Client: My target is a repressor from Enterobacterales, or possibly one domain of it.

Target sequence: MNMSEKIRAIRKAEGLTQVKFCEISGLALSTLKNYEGGHAEPGLQAILQLTKSQRFEKYTLWLMTDKTAPESGQIAPGCAHSGQGSKDSGLSERNVG

Starting antibody Fv: VH: QVQLVQSGAEVKKPGASVKVSCKASGYTFTNHYIHWVRQAPGQGLEWMGRIFPGDSITKYAPRLQDRVTMTRDTSTSTVYMELSSLRSEDTAVYYCARDDDTDDGPAYWGQGTTVTVSS VL: DVVMTQSPLSLPVTLGQPASISCKSSQSLVDSVGFTYLNWFQQRPGQSPRRLIYEVSNRDSGVPDRFSGSGSGTDFTLKISRVEAEDVGVYYCMQDRHTPWTFGQGTRLEIK

Modelled complex:
């Protein structure tokens, strides 16, 4: 899953419209649409805007590494839809070591 | 209020080109995709491609990519779709459509532009 | 290209009765995190298409609640709980998971 797909997954998991996601993250709407439309990959500044946001900081580890640490409050976005992706649409979390 | 107003009907001969305009108003032009979708007489809808006016980046349906060009003019908030090497099967109503604030798919549609290709 | 297949292609309905339209895709429309990219459009006679539903079941603003969508994977349904005269037109499903984006062939809804 590329960075653009991960950003969309975070937004969808939070139940946010693109406009509301931008209001919270500080991203410009045109920038988010370029990412989610596959026209550009997010740069470092865009990633930092997300990871520094209190709302989205819980996804930082997953966003950067595909890993989770639930005991430290670091999670992957969950799927609330009835469908499943071709990859692990759940999470690679661990409860114990 | 989002509005997309398209240029008027065109009659063309095979081998010619057509350029349809789509003037946007009621929103920030550079923040939203414009899609082009066409509908041949009595037939369904065919997605032709999209442009992001903020940076002019396009994506075209592979079947049309050799003949279609989408451009924009930010000073007039207008998108253009040009289709070259016209054939009789290109006779259709051509729609422009804007995405919404939620997703990238076509949500708000222009009134359509009839293009007729006949010898 | 992903083929979208609708049934029925023609749907005569008595006013006030329910209507149901099926749409099947030749490929899964689910992404790697479980979101599904299926939309429904309405085209009234002589008018431009209008989106009714996005992501399977979410109604667009101003769409009456008698319209509902459901389904998963490759099989989707649009339902109208009570058909009104203004619902006459052609209904299209559309996928935006795989490029090029593709529409179903359409279902003509008529009042009999």
């Amino acid at each position: 899953m590329n960075m653009s797909e991960k950003i969309r997954a975070i937004r969808k998991a939070e139940g946010l419209t693109q406009v509301k996601f931008c209001e919270i993250s500080g991203l410009a709407l045109s920038t988010l649409k370029n990412y989610e439309g596959g026209h550009a990959e997010p740069g470092l500044q865009a990633i930092l805007q997300l990871t520094k946001s209190q709302r989205f900081e819980k996804y930082t580890l997953w966003l950067m590494t595909d890993k989770t640490a639930p005991e430290s409050g670091q999670i992957a976005p969950g799927c609330a839809h009835s469908g499943q992706g071709s990859k692990d649409s759940g999470l690679s979390e661990r409860n114990v070591g | 209020q989002v509005q997309l107003v398209q240029s008027g009907a065109e009659v063309k001969k095979p081998g010619a080109s057509v350029k349809v305009s789509c003037k946007a108003s009621g929103y920030t032009f550079t923040n939203h995709y414009i899609h082009w979708v066409r509908q041949a007489p009595g037939q369904g809808l065919e997605w032709m491609g999209r442009i992001f006016p903020g940076d002019s980046i396009t994506k075209y349906a592979p079947r049309l990519q050799d003949r279609v060009t989408m451009t924009r003019d930010t000073s007039t908030s207008t998108v253009y779709m040009e289709l070259s090497s016209l054939r009789s099967e290109d006779t259709a109503v051509y729609y422009c459509a804007r995405d919404d604030d939620t997703d990238d798919g076509p949500a708000y549609w222009g009134q359509g532009t009839t293009v007729t290709v006949s010898s | 290209d992903v083929v979208m297949t609708q049934s029925p292609l023609s749907l005569p309905v008595t006013l006030g009765q329910p209507a149901s339209i099926s749409c099947k895709s030749s490929q899964s429309l689910v992404d790697s995190v479980g979101f599904t990219y299926l939309n429904w459009f309405q085209q009234r006679p002589g008018q431009s298409p209008r989106r009714l539903i996005y992501e399977v079941s979410n109604r667009d603003s101003g769409v009456p609640d008698r319209f509902s969508g459901s389904g998963s994977g490759t099989d989707f349904t649009l339902k109208i709980s009570r058909v009104e005269a203004e619902d006459v037109g052609v209904y299209y499903c559309m996928q935006d998971r795989h490029t090029p984006w593709t529409f179903g062939q359409g279902t003509r809804l008529e009042i009999k």

What is the site like?

Consultant: It is largely helical, with basic R8, R11, K12 and K33, acidic E5 and E36, and loop residues such as H39. Numbering is sequential along each chain. The structures and outcomes I describe are model predictions, unverified by measurement.

Client: Heavy-chain Y33 touches target K33 and H39 and hydrogen-bonds to that lysine's backbone; light-chain E55 salt-bridges target K12. Do Y33Q and E55Q together damage the interface?

Consultant: Yes, binding is predicted to suffer. No reliable pose emerges, so I can only infer that losing the ring, the charge or both hurts.

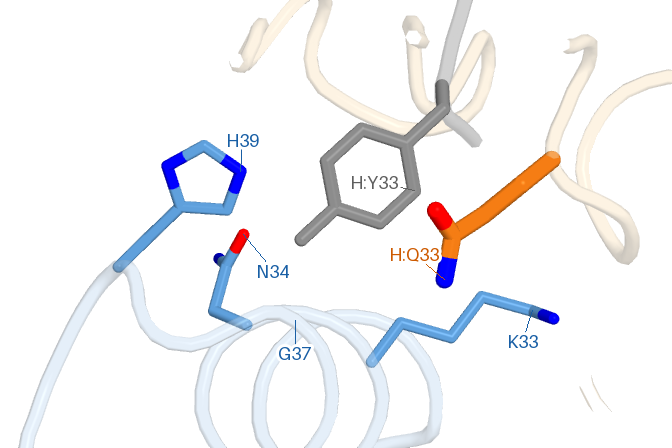
Heavy-chain Y33Q, with the old side chain gray, the new one orange, and target K33, N34, G37 and H39 blue. In every panel, a dashed line is a polar contact in that particular model; a bond that most other predictions lack is treated as absent in the text.

Client: Heavy-chain F52 lies against target S30, K33 and N34. Would I regret ordering F52E with light-chain E55Y, which replaces that same partner of target K12?

Consultant: Probably; predicted binding gets worse. The placement is uncertain, but again an aromatic surface and a paired charge go together, and either may matter.

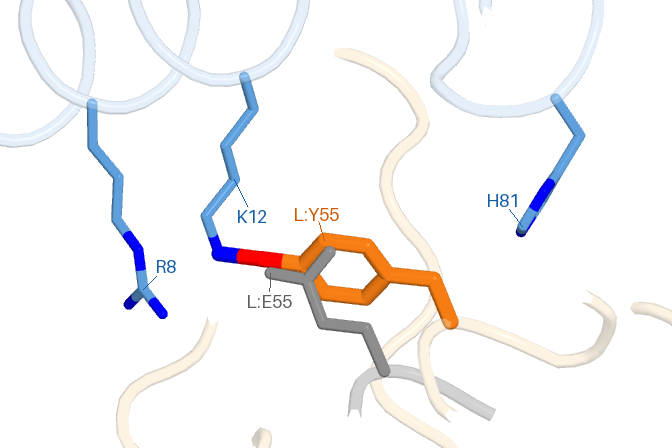
Light-chain E55Y beside target R8, K12 and H81.

Client: Heavy-chain H32 touches target K33, and light-chain Y37 touches target R8. Could H32D with Y37I boost affinity?

Consultant: No, the pair is predicted to reduce binding. There is no dependable pose to explain why, though rings may suit these long basic side chains better.

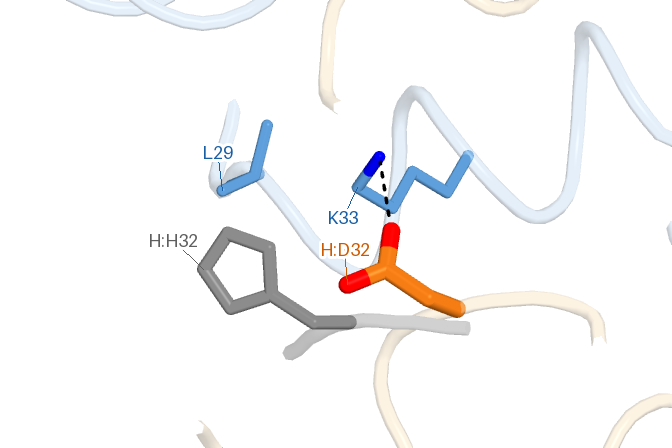
Heavy-chain H32D beside target L29 and K33.

Client: Heavy-chain D101 touches target V19 and shares a backbone hydrogen bond with Q18; light-chain L29 has no steady contact. What would you expect from D101G plus L29V?

Consultant: Expect much stronger binding, probably. This becomes the parent, on which later variants build. Heavy-chain G101 bonds backbone to backbone with target Q18 and V19, although some contacts with K33 and N34 disappear. Glycine may let the loop fit more closely, but I cannot separate the two mutations' effects.

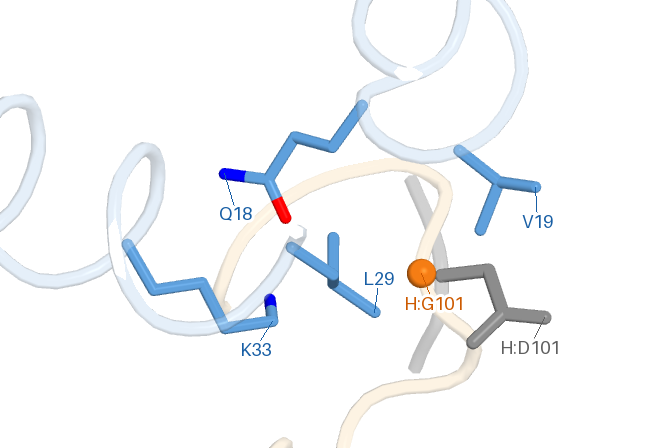
Heavy-chain D101G beside target Q18, V19, L29 and K33.

Client: Does heavy-chain G101H, at that backbone contact, make a weaker binder when paired with light-chain Y37D? The tyrosine now touches target K12.

Consultant: Yes, a far weaker one is predicted, without a trustworthy pose. Histidine may crowd the loop, or the light chain may miss its ring.

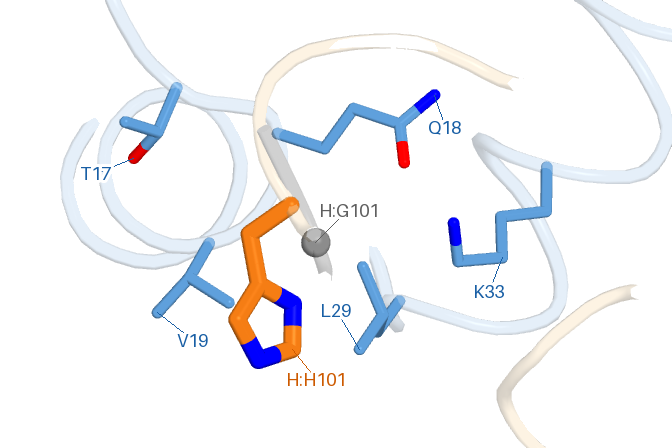
Heavy-chain G101H beside target T17, Q18 and V19.

Client: Heavy-chain T102 touches target T17, and its backbone bonds to R11 and Q18. Any binding benefit from T102A with light-chain S57R, at a position without steady contact?

Consultant: No predicted benefit, no harm, so the parent stays. In a shifted pose, the alanine keeps the bond to target R11 and touches K87, while the arginine finds no lasting partner. That bond uses the backbone, which may explain the tolerance.

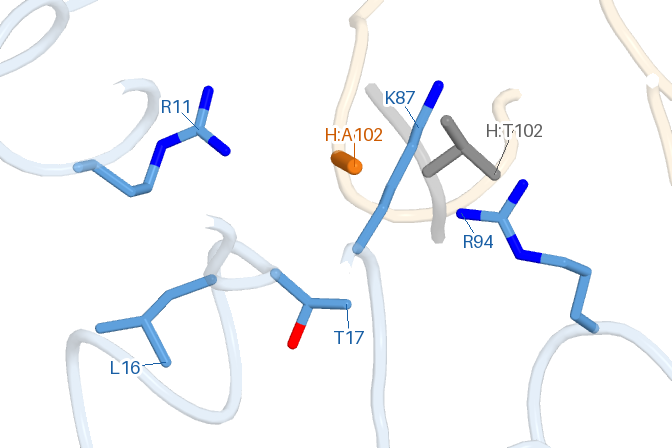
Heavy-chain T102A near target R11, T17 and K87, with the old binder laid onto the new pose.

Client: Heavy-chain D104 salt-bridges target R8 and K33 and hydrogen-bonds to Q18, but sits near acidic E36. Does D104I damage the interface?

Consultant: Yes, predicted binding suffers badly. The binder moves, and isoleucine touches only target E36. The aspartate's polar network apparently outweighs any repulsion from that neighbour.

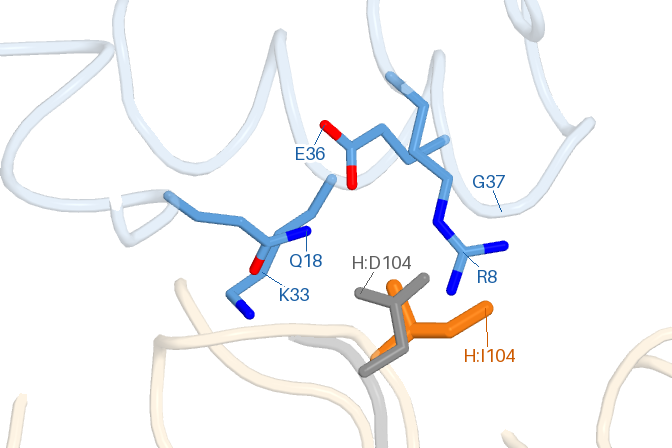
Heavy-chain D104I beside target R8, Q18, K33 and E36.

Client: Heavy-chain H32 now just grazes target L29 and K33, and light-chain W101 makes no steady contact. Is H32Y with W101F something I'd regret ordering?

Consultant: No, predicted binding improves, and this becomes the parent. The pose shifts: the tyrosine hydrogen-bonds to target D88, while heavy-chain N31, R50 and F52 gain contacts with target V19, H39 and L29, respectively. The gain may come from this reseating, and either mutation could drive it.

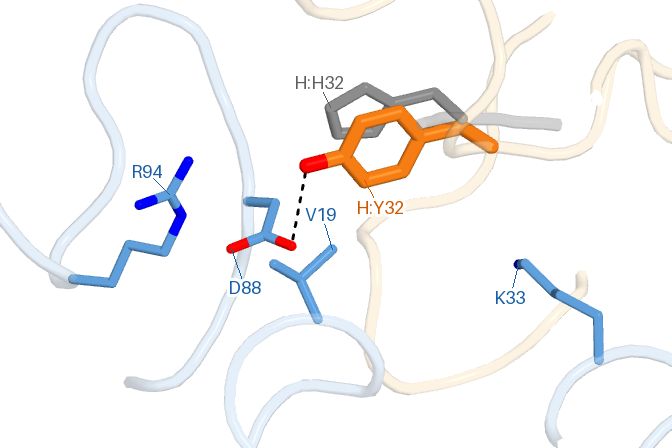
Heavy-chain H32Y near target V19, K33 and D88, with the old binder laid onto the new pose.

Client: Light-chain Y37 now rests against target R8 and hydrogen-bonds to it. Could Y37F boost affinity?

Consultant: Yes, it is expected to boost binding, and it is carried forward. The ring still meets target R8. As the pose adjusts, heavy-chain D103 gains a salt bridge to that arginine, while heavy-chain D55 loses its bond to target N34. Removing the hydroxyl may free the arginine for a charged partner.

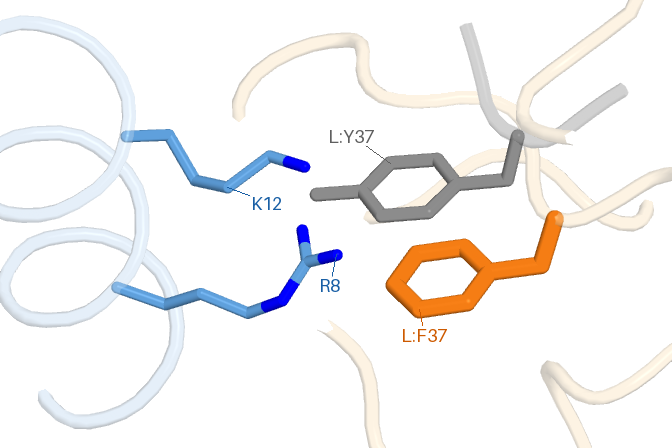
Light-chain Y37F beside target R8 and K12.

Client: Heavy-chain T102 holds target R11 through its backbone; light-chain S61 has no stable contact. What would you expect from T102Q plus S61F?

Consultant: Expect roughly unchanged binding; neither is kept. Glutamine preserves the bond and touches target T17, while phenylalanine finds no steady partner. As with alanine, the backbone seems to do the work.

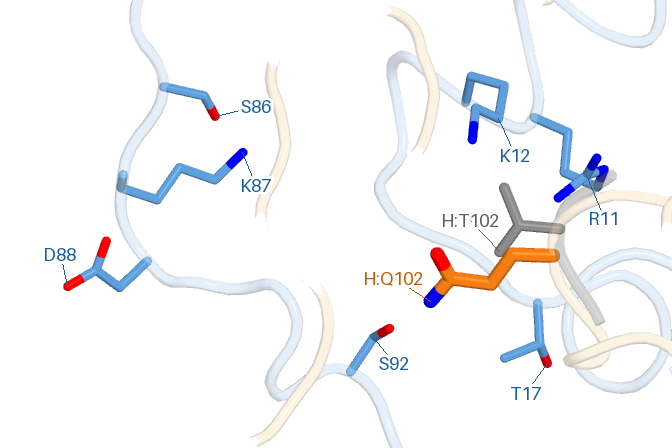
Heavy-chain T102Q beside target R11, K12 and T17.

Client: Heavy-chain D100 and Y108 both lack steady target contacts. I was wondering whether D100L with Y108V makes a weaker binder.

Consultant: Not weaker, just about equivalent in the predictions, so the parent stays. Neither new residue engages. In a shifted pose, heavy-chain D103 loses its salt bridges to target R8 and K12, but new hydrogen bonds to R11, K12 and N34 may compensate.

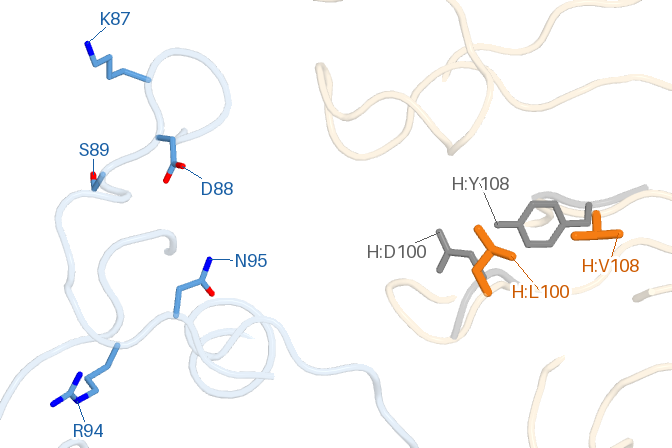
Heavy-chain D100L and Y108V with target K87, D88, R94 and N95.

Client: Heavy-chain N31 lies against target V19 and L29. Any binding benefit from N31D?

Consultant: Neither benefit nor harm is predicted, and it isn't kept. Aspartate makes the same contacts, suggesting that shape counts more than charge here.

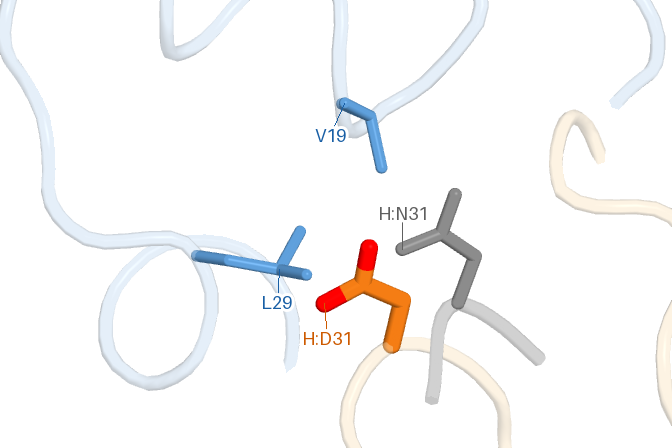
Heavy-chain N31D beside target V19 and L29.

Client: Light-chain D31 touches target E5, acid against acid. Does D31H damage the interface when combined with heavy-chain Y108T, at that unengaged tyrosine?

Consultant: Yes, modelled binding suffers. Histidine contacts target M1, E5 and A9, and threonine bonds to the target's V96 backbone. However, light-chain S32 loses its hydrogen bonds to target N2 and E5, which may outweigh the gains. Either mutation could be responsible.

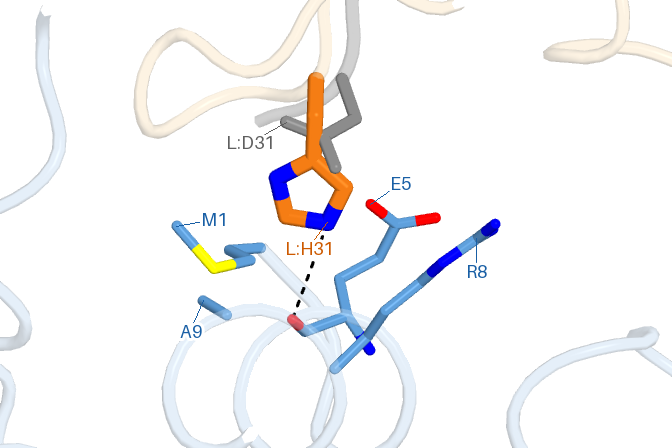
Light-chain D31H near target M1, E5 and A9, with the old binder laid onto the new pose.

Client: Could light-chain D31R alone, reversing the charge beside target E5, boost affinity?

Consultant: No, predicted binding falls sharply. Arginine does salt-bridge target E5 and bonds to the backbone of target Y35 and E36. But the pose shifts, and light-chain S32 again loses bonds to target N2 and E5. A larger residue here seems to unsettle its neighbour's grip.

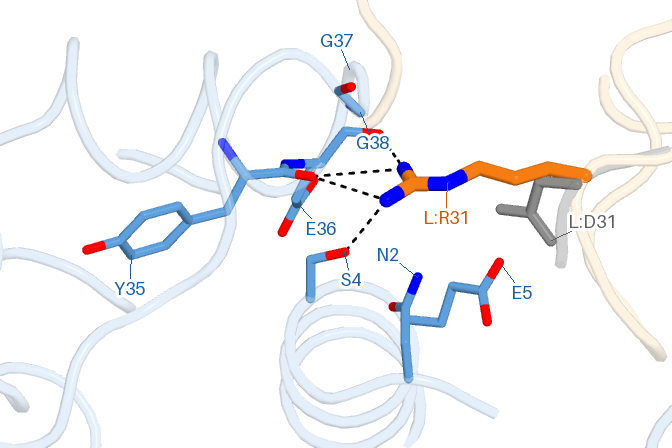
Light-chain D31R near target E5, Y35 and E36, with the old binder laid onto the new pose.

Client: Heavy-chain R98 has no steady contact, and heavy-chain G101 bonds to the target's Q18 backbone. What would you expect from R98Y plus G101Y?

Consultant: Expect much weaker binding, most likely. Heavy-chain Y98 stays unengaged and Y101 meets target E93. The displaced loop loses bonds to target R11, Q18 and K33. As with histidine, bulk in place of glycine is a plausible cause, though R98Y may contribute.

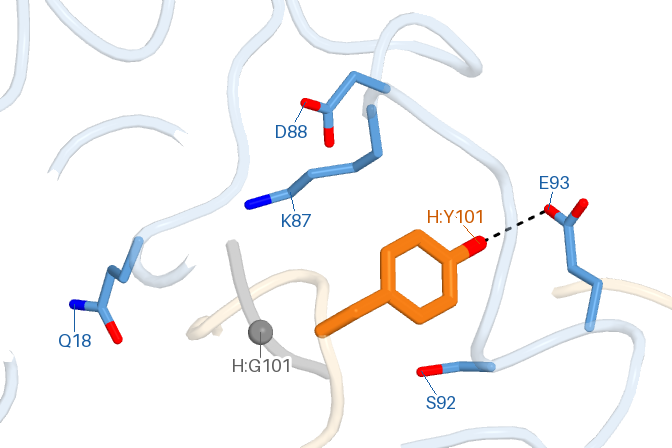
Heavy-chain G101Y beside target Q18, S92 and E93.

Client: Heavy-chain Y32 now only brushes target K33, while light-chain V33 nestles among target M1, E5, K6, A9 and W62. Do Y32N and V33N make a weaker binder?

Consultant: Yes, a weaker binder is predicted. Heavy-chain N32 has no lasting contact. Light-chain N33 touches target A9 and bonds to the E5 backbone, while light-chain S32 loses its bond to target N2. Asparagine probably suits this partly hydrophobic patch less well, though the lost ring may also count.

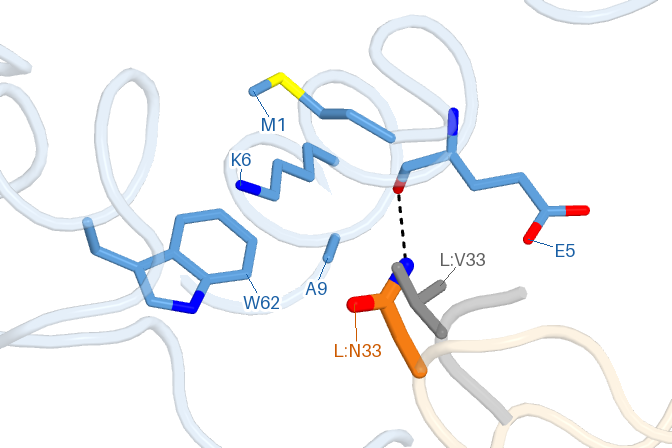
Light-chain V33N beside target M1, E5, K6, A9 and W62.

Client: Which design comes out best?

Consultant: The one with heavy-chain H32Y and D101G and light-chain L29V, Y37F and W101F. It is predicted to bind far better than the start, with a confidently modelled interface.

Its sequence: VH: QVQLVQSGAEVKKPGASVKVSCKASGYTFTNYYIHWVRQAPGQGLEWMGRIFPGDSITKYAPRLQDRVTMTRDTSTSTVYMELSSLRSEDTAVYYCARDDGTDDGPAYWGQGTTVTVSS VL: DVVMTQSPLSLPVTLGQPASISCKSSQSVVDSVGFTFLNWFQQRPGQSPRRLIYEVSNRDSGVPDRFSGSGSGTDFTLKISRVEAEDVGVYYCMQDRHTPFTFGQGTRLEIK

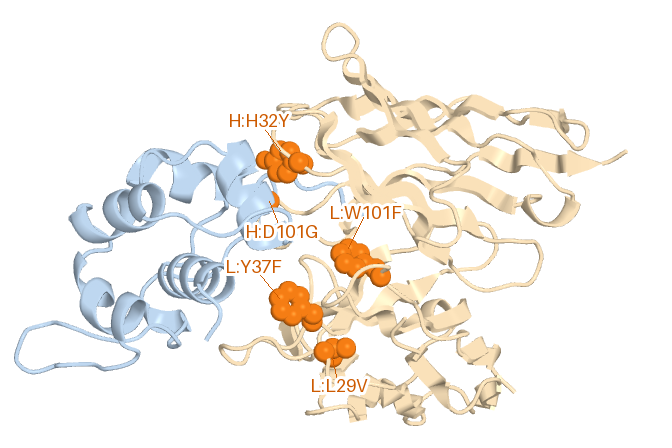
The final complex, with the target pale blue, the binder pale orange and side chains that differ from the start as orange spheres.

Client: So what does this target want from a binder?

Consultant: The predictions favor acids facing its basic residues: heavy-chain D99 and D104 at target K33, and heavy-chain D103 and light-chain E55 at target R8 and K12. Of these, D104 has the clearest support. They also favor glycine at heavy-chain 101, whose backbone meets target Q18, while heavy-chain 102 tolerates alanine or glutamine.

Around those contacts, they favor aromatic rings: heavy-chain Y33 and F52 against target K33, and light-chain F37, without a hydroxyl, against target R8. Near the target's N-terminus, light-chain D31, hydrogen-bonding S32 and hydrophobic V33 seem to suit it as compact residues.

They argue against bulk at heavy-chain 101 or light-chain 31, stripping those rings, and replacing an acid merely because another lies nearby. Advice drawn from paired mutations is less certain, and a new salt bridge may not repay the contacts it disturbs.